Student: The target is a sigma-70 family RNA polymerase sigma factor from Propionibacteriaceae, possibly just one domain of it.

Target sequence: MDDEAFVALAEELQPRLSRTAWGLSGEVELARDLVQETLVRAYQHRSRVGRARSPEAYVRTILLNLWRSQLRGRRELLTSQVHDAPHRDDLHLERAALLEALAGLSNQQRMIVVLRHIDDLPVKQVADLVGCSEQTVTTQDARALARLRLRTDLADLLEE

Starting minibinder: MKDIDANKMTPEGVKELYEEYKKKFGEEGARSMLYYLKWQLNFRRLIRKNFPDFFSEEELKRGEERFKELKKVIDELLKEIEEEKK

In silico complex, binder last:
Amino acid sequence: MDDEAFVALAEELQPRLSRTAWGLSGEVELARDLVQETLVRAYQHRSRVGRARSPEAYVRTILLNLWRSQLRGRRELLTSQVHDAPHRDDLHLERAALLEALAGLSNQQRMIVVLRHIDDLPVKQVADLVGCSEQTVTTQDARALARLRLRTDLADLLEE
Amino acid sequence: MKDIDANKMTPEGVKELYEEYKKKFGEEGARSMLYYLKWQLNFRRLIRKNFPDFFSEEELKRGEERFKELKKVIDELLKEIEEEKK
């Protein structure tokens, strides 16, 4: 894959990678750094990306591998970061509730929920990305959604 | 538990899944599947509403259209279940 083709791919993928990284990290700056590192690595492997059956799936695998590595090495950093209190409006409160709900899930459950419900990926693709069976994806997805349904702040937002 | 993918579901697909689950797992199994699908649709809609910049205009439009279509079918099926219990 030449540089012009890679740039076009990166521009196409960047919004989708950004929402994945945001859902995983819950923090805009960390998400941006994660996406930038992902694209640097994808460029380094651009020949493999270009030959992949799904270049997007290959790049998402890089993102998830980097997330796992950063989580292991940055566990204390993530817990020590002070999230600025959102300025008061209803949209900031809804966003904060969503982020706290995702943060309350295990890392595997969070990856599954983000990939399934924010990125809208089928179970088979999520299983390949996460590195588990399709049955594990389905089971953990159901458990994660059950935990989310117990949150009263989300229940109020989902009532219609 | 089979993959229930709300994004690729059609109104006809929801009805077929309902009949399949009812036959295999009984009416309560089908009801549980409908609530799971409904919750999934609502959750995805909340995300799109709160973070529109992460989605293309086409994704937002498609998401809202599918929400309306599928929620209507799910609610109709759930209402039928309630009426049959009486």

Tutor: All structures and outcomes here are computed, not measured, with each effect judged by comparing predicted interfaces.

Student: What happens with K2L, F43H and F55Y in the binder?

Tutor: The variant is far less likely to bind, by the model, which cannot place it reliably. Originally, Lys2 grazes the target's Thr138, Phe55 rests against its Arg19, and Phe43, in binder helix 2, nestles among its Val113, His117 and Leu148. Polar histidine may suit that largely hydrophobic site badly, but the three changes are not separated.

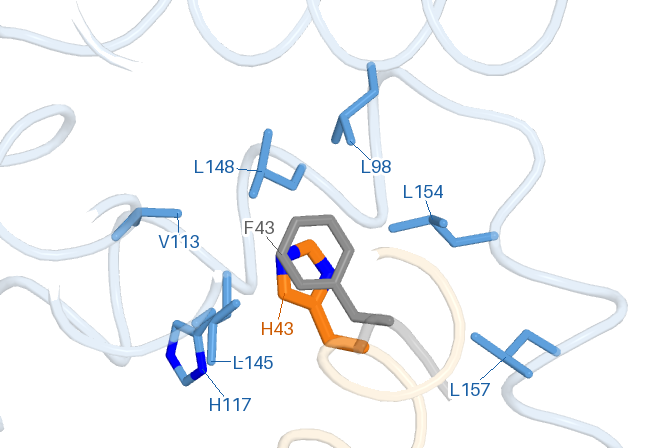
F43H near the target's Val113, His117 and Leu148, with the old side chain gray, the new one orange and target residues blue. Throughout, dashed lines are the polar contacts of just the one model drawn; the text follows the consensus of the predictions, so the two can differ.

Student: What about Y36F with Q40N, both in helix 2?

Tutor: Predicted binding is about the same, so the starting design remains the baseline. Phe36 keeps tyrosine's contact with the target's Leu145 but cannot hydrogen-bond to its Asp141. Asn40 hydrogen-bonds to the target's His117, which glutamine simply leans against.

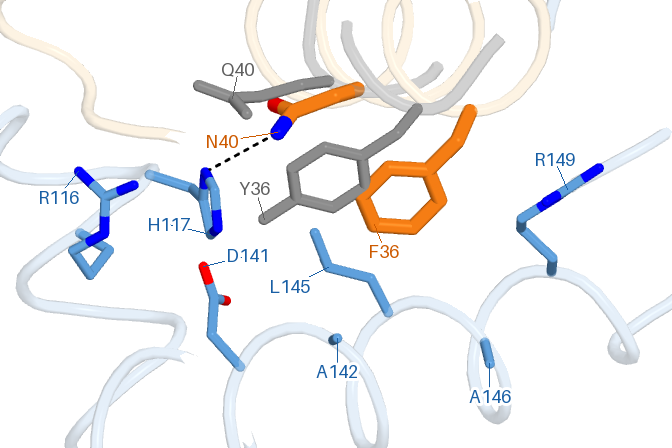
Y36F and Q40N with the target's His117, Asp141 and Leu145.

Student: And Y36F alone?

Tutor: That is a better predicted binder and becomes the baseline. The ring now touches the target's Arg149 as well as Leu145. Nonpolar contact apparently makes up for the lost hydrogen bond here, and Q40N seems to have offset this gain in the previous variant.

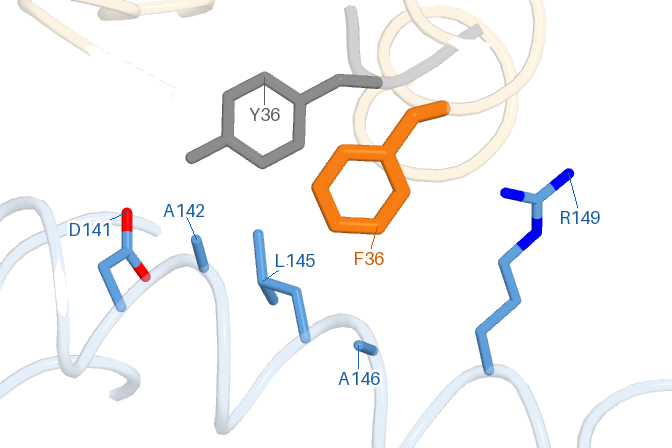
Y36F beside the target's Asp141, Leu145 and Arg149.

Student: What do M1D and N7H do in the binder's opening loop?

Tutor: They leave it about as likely to bind, by the model, and neither is kept. His7 hydrogen-bonds to the target's Asp120, which Asn7 only brushes, while Asp1 loses methionine's faint contact with target Thr138 and Ala142.

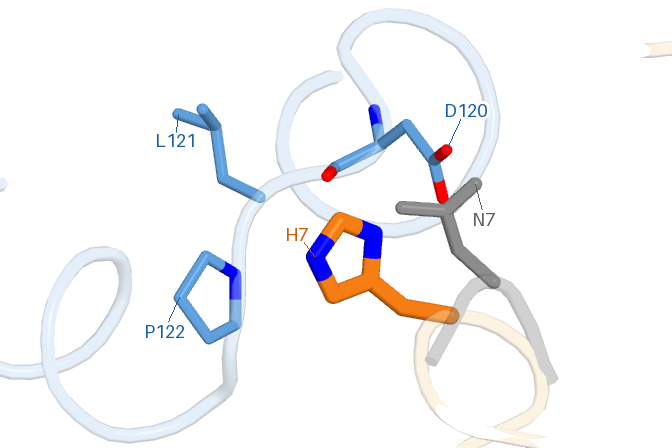
N7H near the target's Asp120 and Pro122.

Student: How about R45K and E59A?

Tutor: The result is a much poorer predicted binder, with no dependable placement. In the baseline, Arg45 has no lasting hold on the target, while Glu59, in helix 3, forms a salt bridge with the target's Arg19. Alanine cannot make that bridge, though the contacts do not establish why the drop is so large.

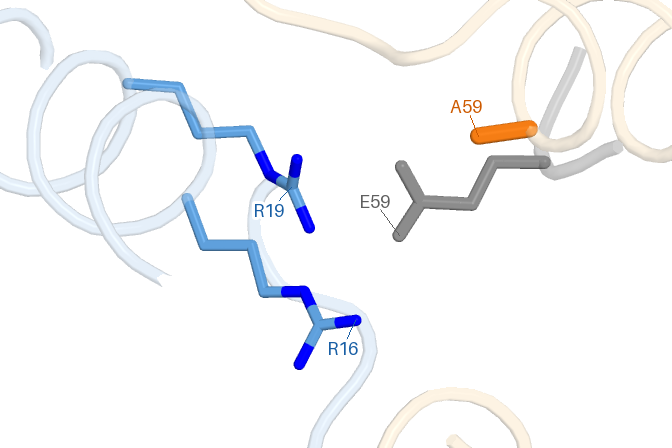
E59A with the target's Arg16 and Arg19.

Student: Suppose F36Y comes with E59Q?

Tutor: By the model, that variant is less likely to bind. Tyr36 regains the hydrogen bond to the target's Asp141 but leaves its Arg149, and neutral Gln59 loses the bridge to its Arg19. Undoing Y36F plausibly costs something, and the missing charge may add to it.

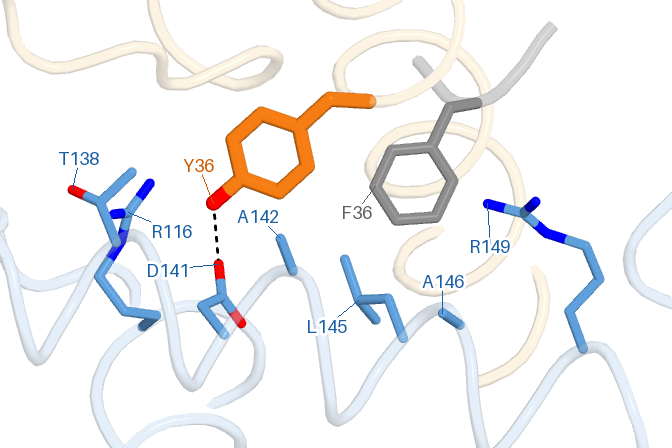
F36Y among the target's Asp141, Ala142, Leu145 and Arg149.

Student: What does F51D do, in the loop after helix 2?

Tutor: It makes a far poorer predicted binder, for which no convincing complex emerges. Phe51 lies against the target's Trp22 and Arg95. Aspartate might seem a match for arginine, but it removes a broad ring and puts charge beside tryptophan. This site probably needs nonpolar bulk.

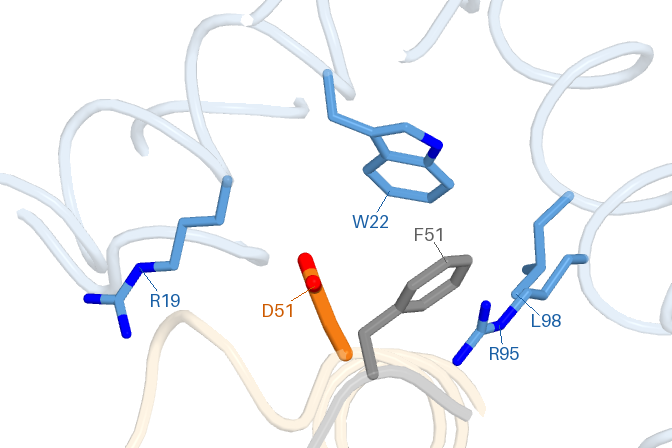
F51D laid onto the baseline's pose, near the target's Trp22, Arg95 and Leu98.

Student: And F36Y, N42T and F43I together?

Tutor: That combination is less likely to bind, by the model. Tyr36 again bonds to the target's Asp141, and Thr42 firms up a weak contact with its Leu158. Phe43 reaches the target's Leu98, Val113 and Leu148, whereas Ile43 retains only Leu148. The shorter side chain may underfill the site, although the tyrosine could also contribute.

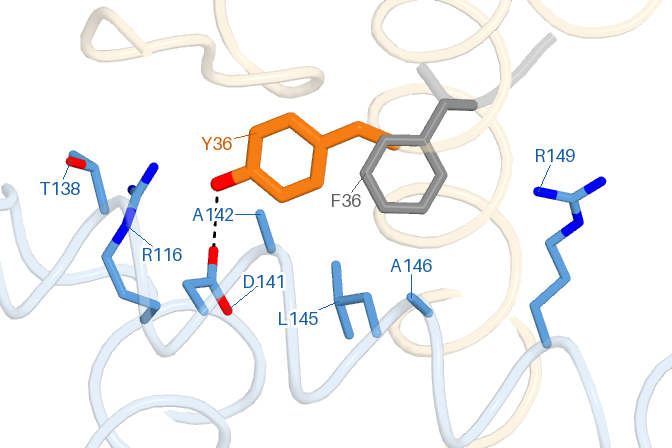
F36Y with the target's Asp141, Ala142 and Leu145.

Student: What comes of I4L, F55N and E59S?

Tutor: A poorer predicted binder. Leu4 preserves isoleucine's backbone hydrogen bond to the target's Arg116. However, Asn55 hardly reaches the target's Arg19, where phenylalanine rests, and Ser59 loses the salt bridge to it. Loosening the hold on that arginine is a plausible cause.

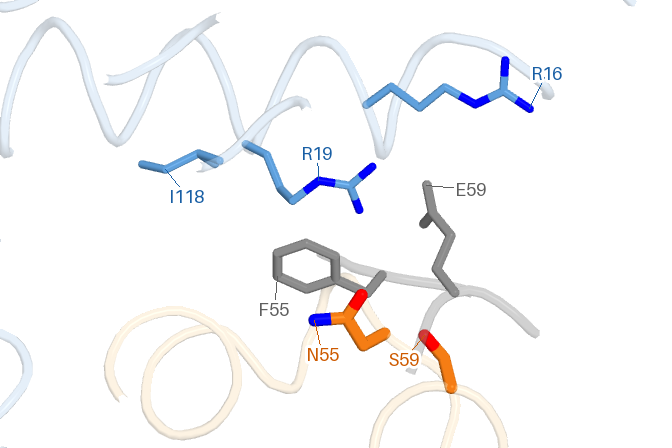
F55N and E59S near the target's Arg16, Arg19 and Ile118.

Student: Does D5N make a difference?

Tutor: Hardly any to predicted binding, and the baseline stands. Aspartate and asparagine both merely skim the target's Arg116, so this loop charge seems to matter little here.

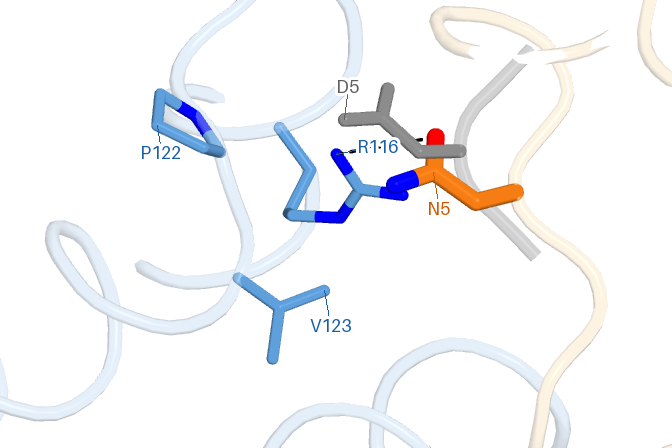
D5N beside the target's Arg116 and Pro122.

Student: What about F55E?

Tutor: By the model, it is less likely to bind. Glutamate forms no salt bridge with the target's Arg19 and scarcely meets it. A ring lying along the arginine appears more useful at this loop position than an opposite charge.

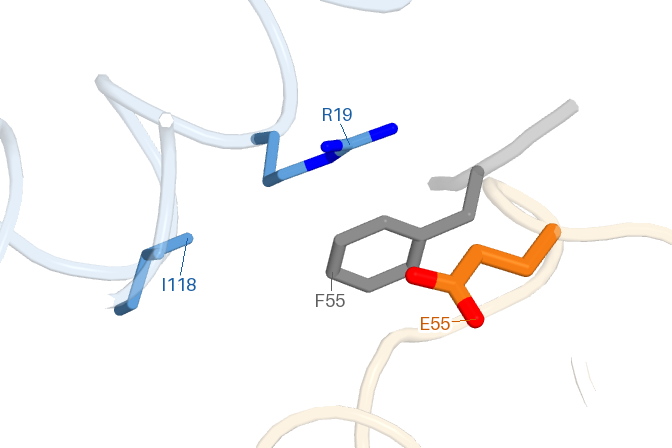
F55E with the target's Arg19 and Ile118.

Student: And N50L, at the end of helix 2?

Tutor: This is a better predicted binder, and the new baseline. Leucine gives up asparagine's hydrogen bond to the target's Glu94 but keeps the backbone bond to its Arg95, and lies against its Leu91, Glu94, Arg95 and Leu98. Those leucines and the carbon stems of the charged residues probably offer a surface suited to a hydrophobic side chain.

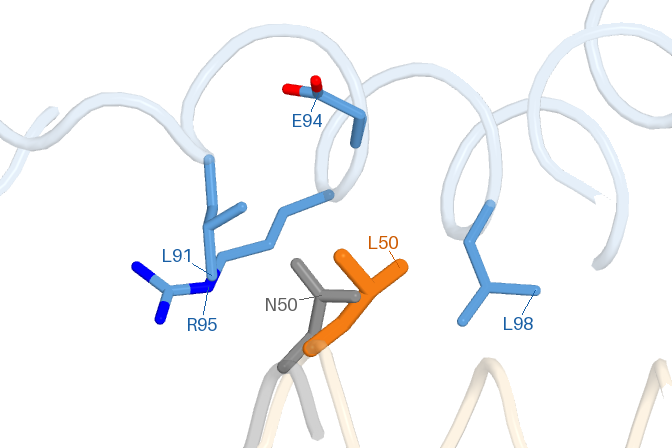
N50L among the target's Leu91, Glu94, Arg95 and Leu98.

Student: What happens with W39N, F51Y and D53E?

Tutor: The variant is more likely to bind, by the model, and all three changes carry forward. In helix 2, Trp39 spans the target's Leu145, Leu148, Arg149 and Leu158, while Asn39 keeps just Leu145. Tyr51 preserves the ring contacts with target Trp22, Arg95 and Leu98. Glu53, longer than the unengaged aspartate, forms a salt bridge with Arg95.

The binder also shifts, and its Phe55 and Glu59 let go of the target's Arg19, so those contacts are dispensable in this arrangement. No single change can claim the gain.

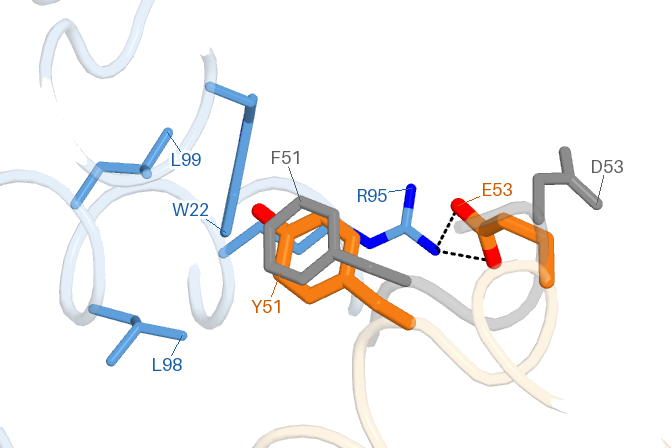
F51Y and D53E with the target's Trp22, Arg95 and Leu98.

Student: How does F36Y fare alongside N39D?

Tutor: The pair gives a better predicted binder and becomes the baseline. Tyr36 keeps phenylalanine's contacts with the target's Thr138, Asp141, Ala142 and Leu145, adding a hydrogen bond to Asp141. Asp39 stays against Leu145 and gains a salt bridge to the target's Arg149. Either change could drive the gain. Earlier variants restoring tyrosine fared worse, so its value may depend on its neighbors and the shifted pose.

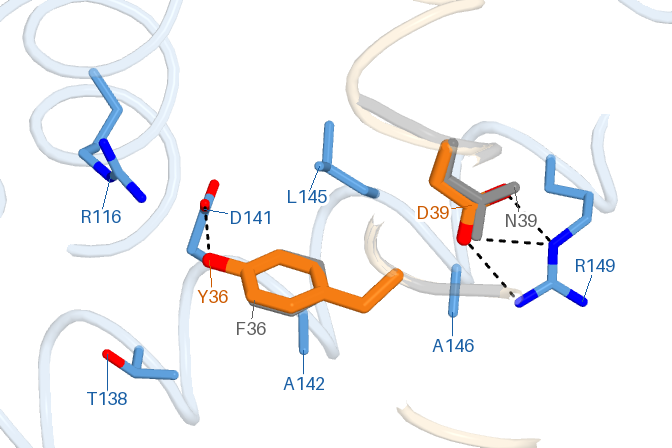
F36Y and N39D near the target's Asp141, Leu145 and Arg149.

Student: And Y35Q, next door?

Tutor: It is an equally good predicted binder, more or less, and is not adopted. Both side chains lie against the target's Arg149, suggesting that this contact needs no ring.

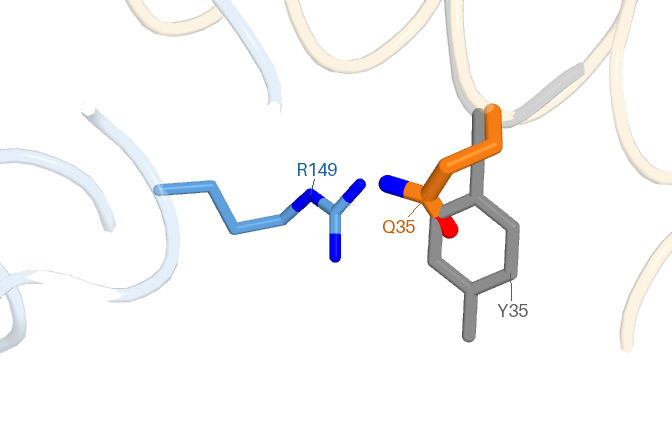
Y35Q beside the target's Arg149.

Student: What about F67V, in helix 3?

Tutor: The modelled likelihood of binding barely moves, so Phe67 stays. Valine loses only a glancing contact with the target's Glu160, which fits a position at the interface's edge.

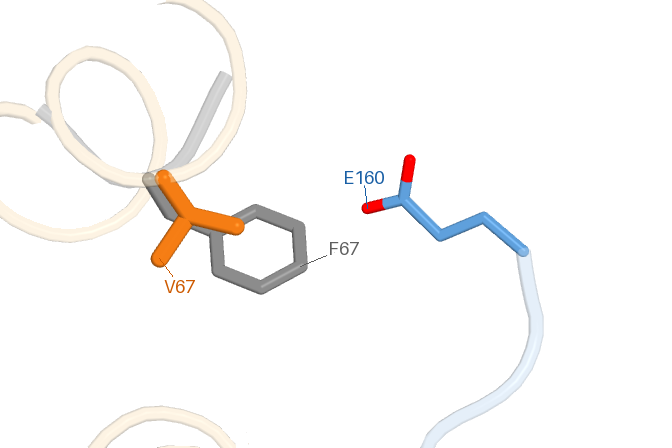
F67V near the target's Glu160.

Student: What does Y51W do?

Tutor: Predicted binding stays about level, and the baseline keeps tyrosine. Tryptophan covers the same Trp22, Arg95 and Leu98 on the target and also reaches its Leu99. The site seems to accept a larger ring without rewarding it.

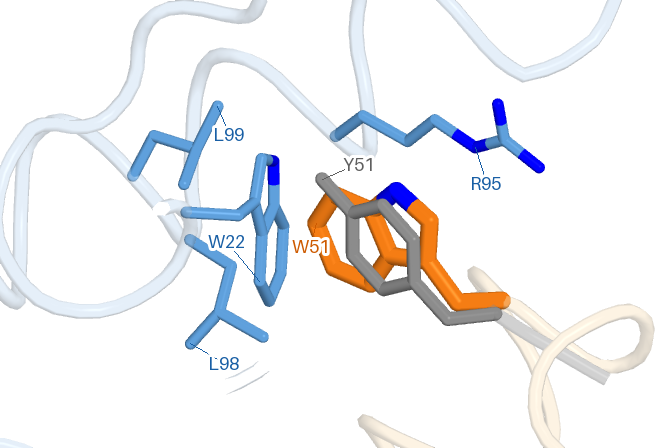
Y51W among the target's Trp22, Arg95, Leu98 and Leu99.

Student: And E27L with F54M?

Tutor: That variant is much less likely to bind, by the model, and its position on the target is uncertain. In the baseline, Glu27 of helix 2 makes no consistent target contact. Phe54, in the loop, rests against the target's Arg19 and Trp22, with a backbone hydrogen bond to Arg19. Flexible methionine may be a poor substitute for that flat ring, but an indirect effect of E27L cannot be excluded.

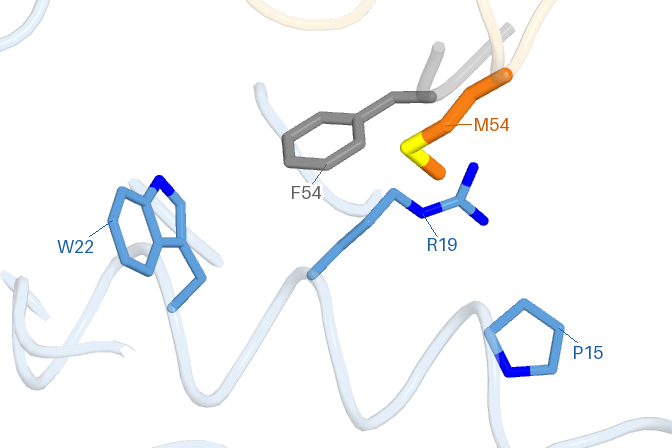
F54M laid onto the baseline's pose, near the target's Pro15, Arg19 and Trp22.

Student: Which design comes out best overall?

Tutor: The baseline reached with F36Y and N39D, a far better predicted binder than the start, with a confidently modelled interface. Its net changes are W39D, N50L, F51Y and D53E.

Final sequence: MKDIDANKMTPEGVKELYEEYKKKFGEEGARSMLYYLKDQLNFRRLIRKLYPEFFSEEELKRGEERFKELKKVIDELLKEIEEEKK

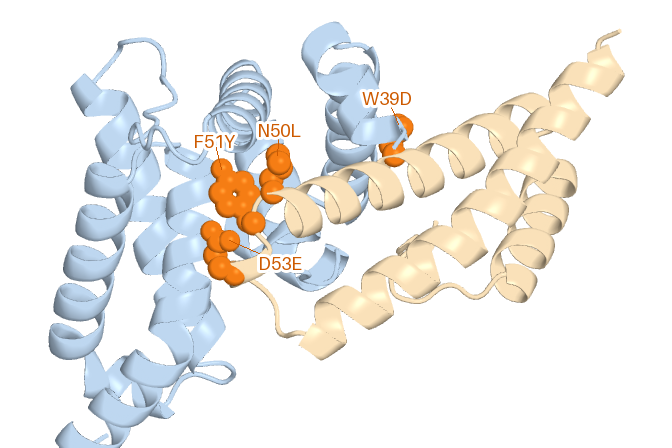
The whole final complex, with the target pale blue, the binder pale orange and side chains that differ from the start as orange spheres.

Student: So what does this target want from a binder?

Tutor: The predictions favor a helix and following loop that supply hydrophobic and aromatic side chains. Binder Phe43 sits among the target's Val113, His117 and Leu148, Leu50 meets its Leu98, and rings at 51 and 54 lie against its Trp22. The single changes give the clearest support for leucine at 50 and an aromatic residue at 51.

Around these, they favor designs pairing binder Asp39 with target Arg149 and binder Glu53 with target Arg95, though neither change is tested alone. Binder position 36 takes phenylalanine or tyrosine against target Leu145, depending on context. Binder Arg44, never varied, bonds to the target's His117 and Asp120, while positions 5, 35 and 67 tolerate the changes tried.

The predictions argue against replacing the rings at 51 or 55 with acids just because an arginine is near. Less conclusively, they also discourage giving up phenylalanine at 43 or 54, or glutamate at 59 while it pairs with the target's Arg19.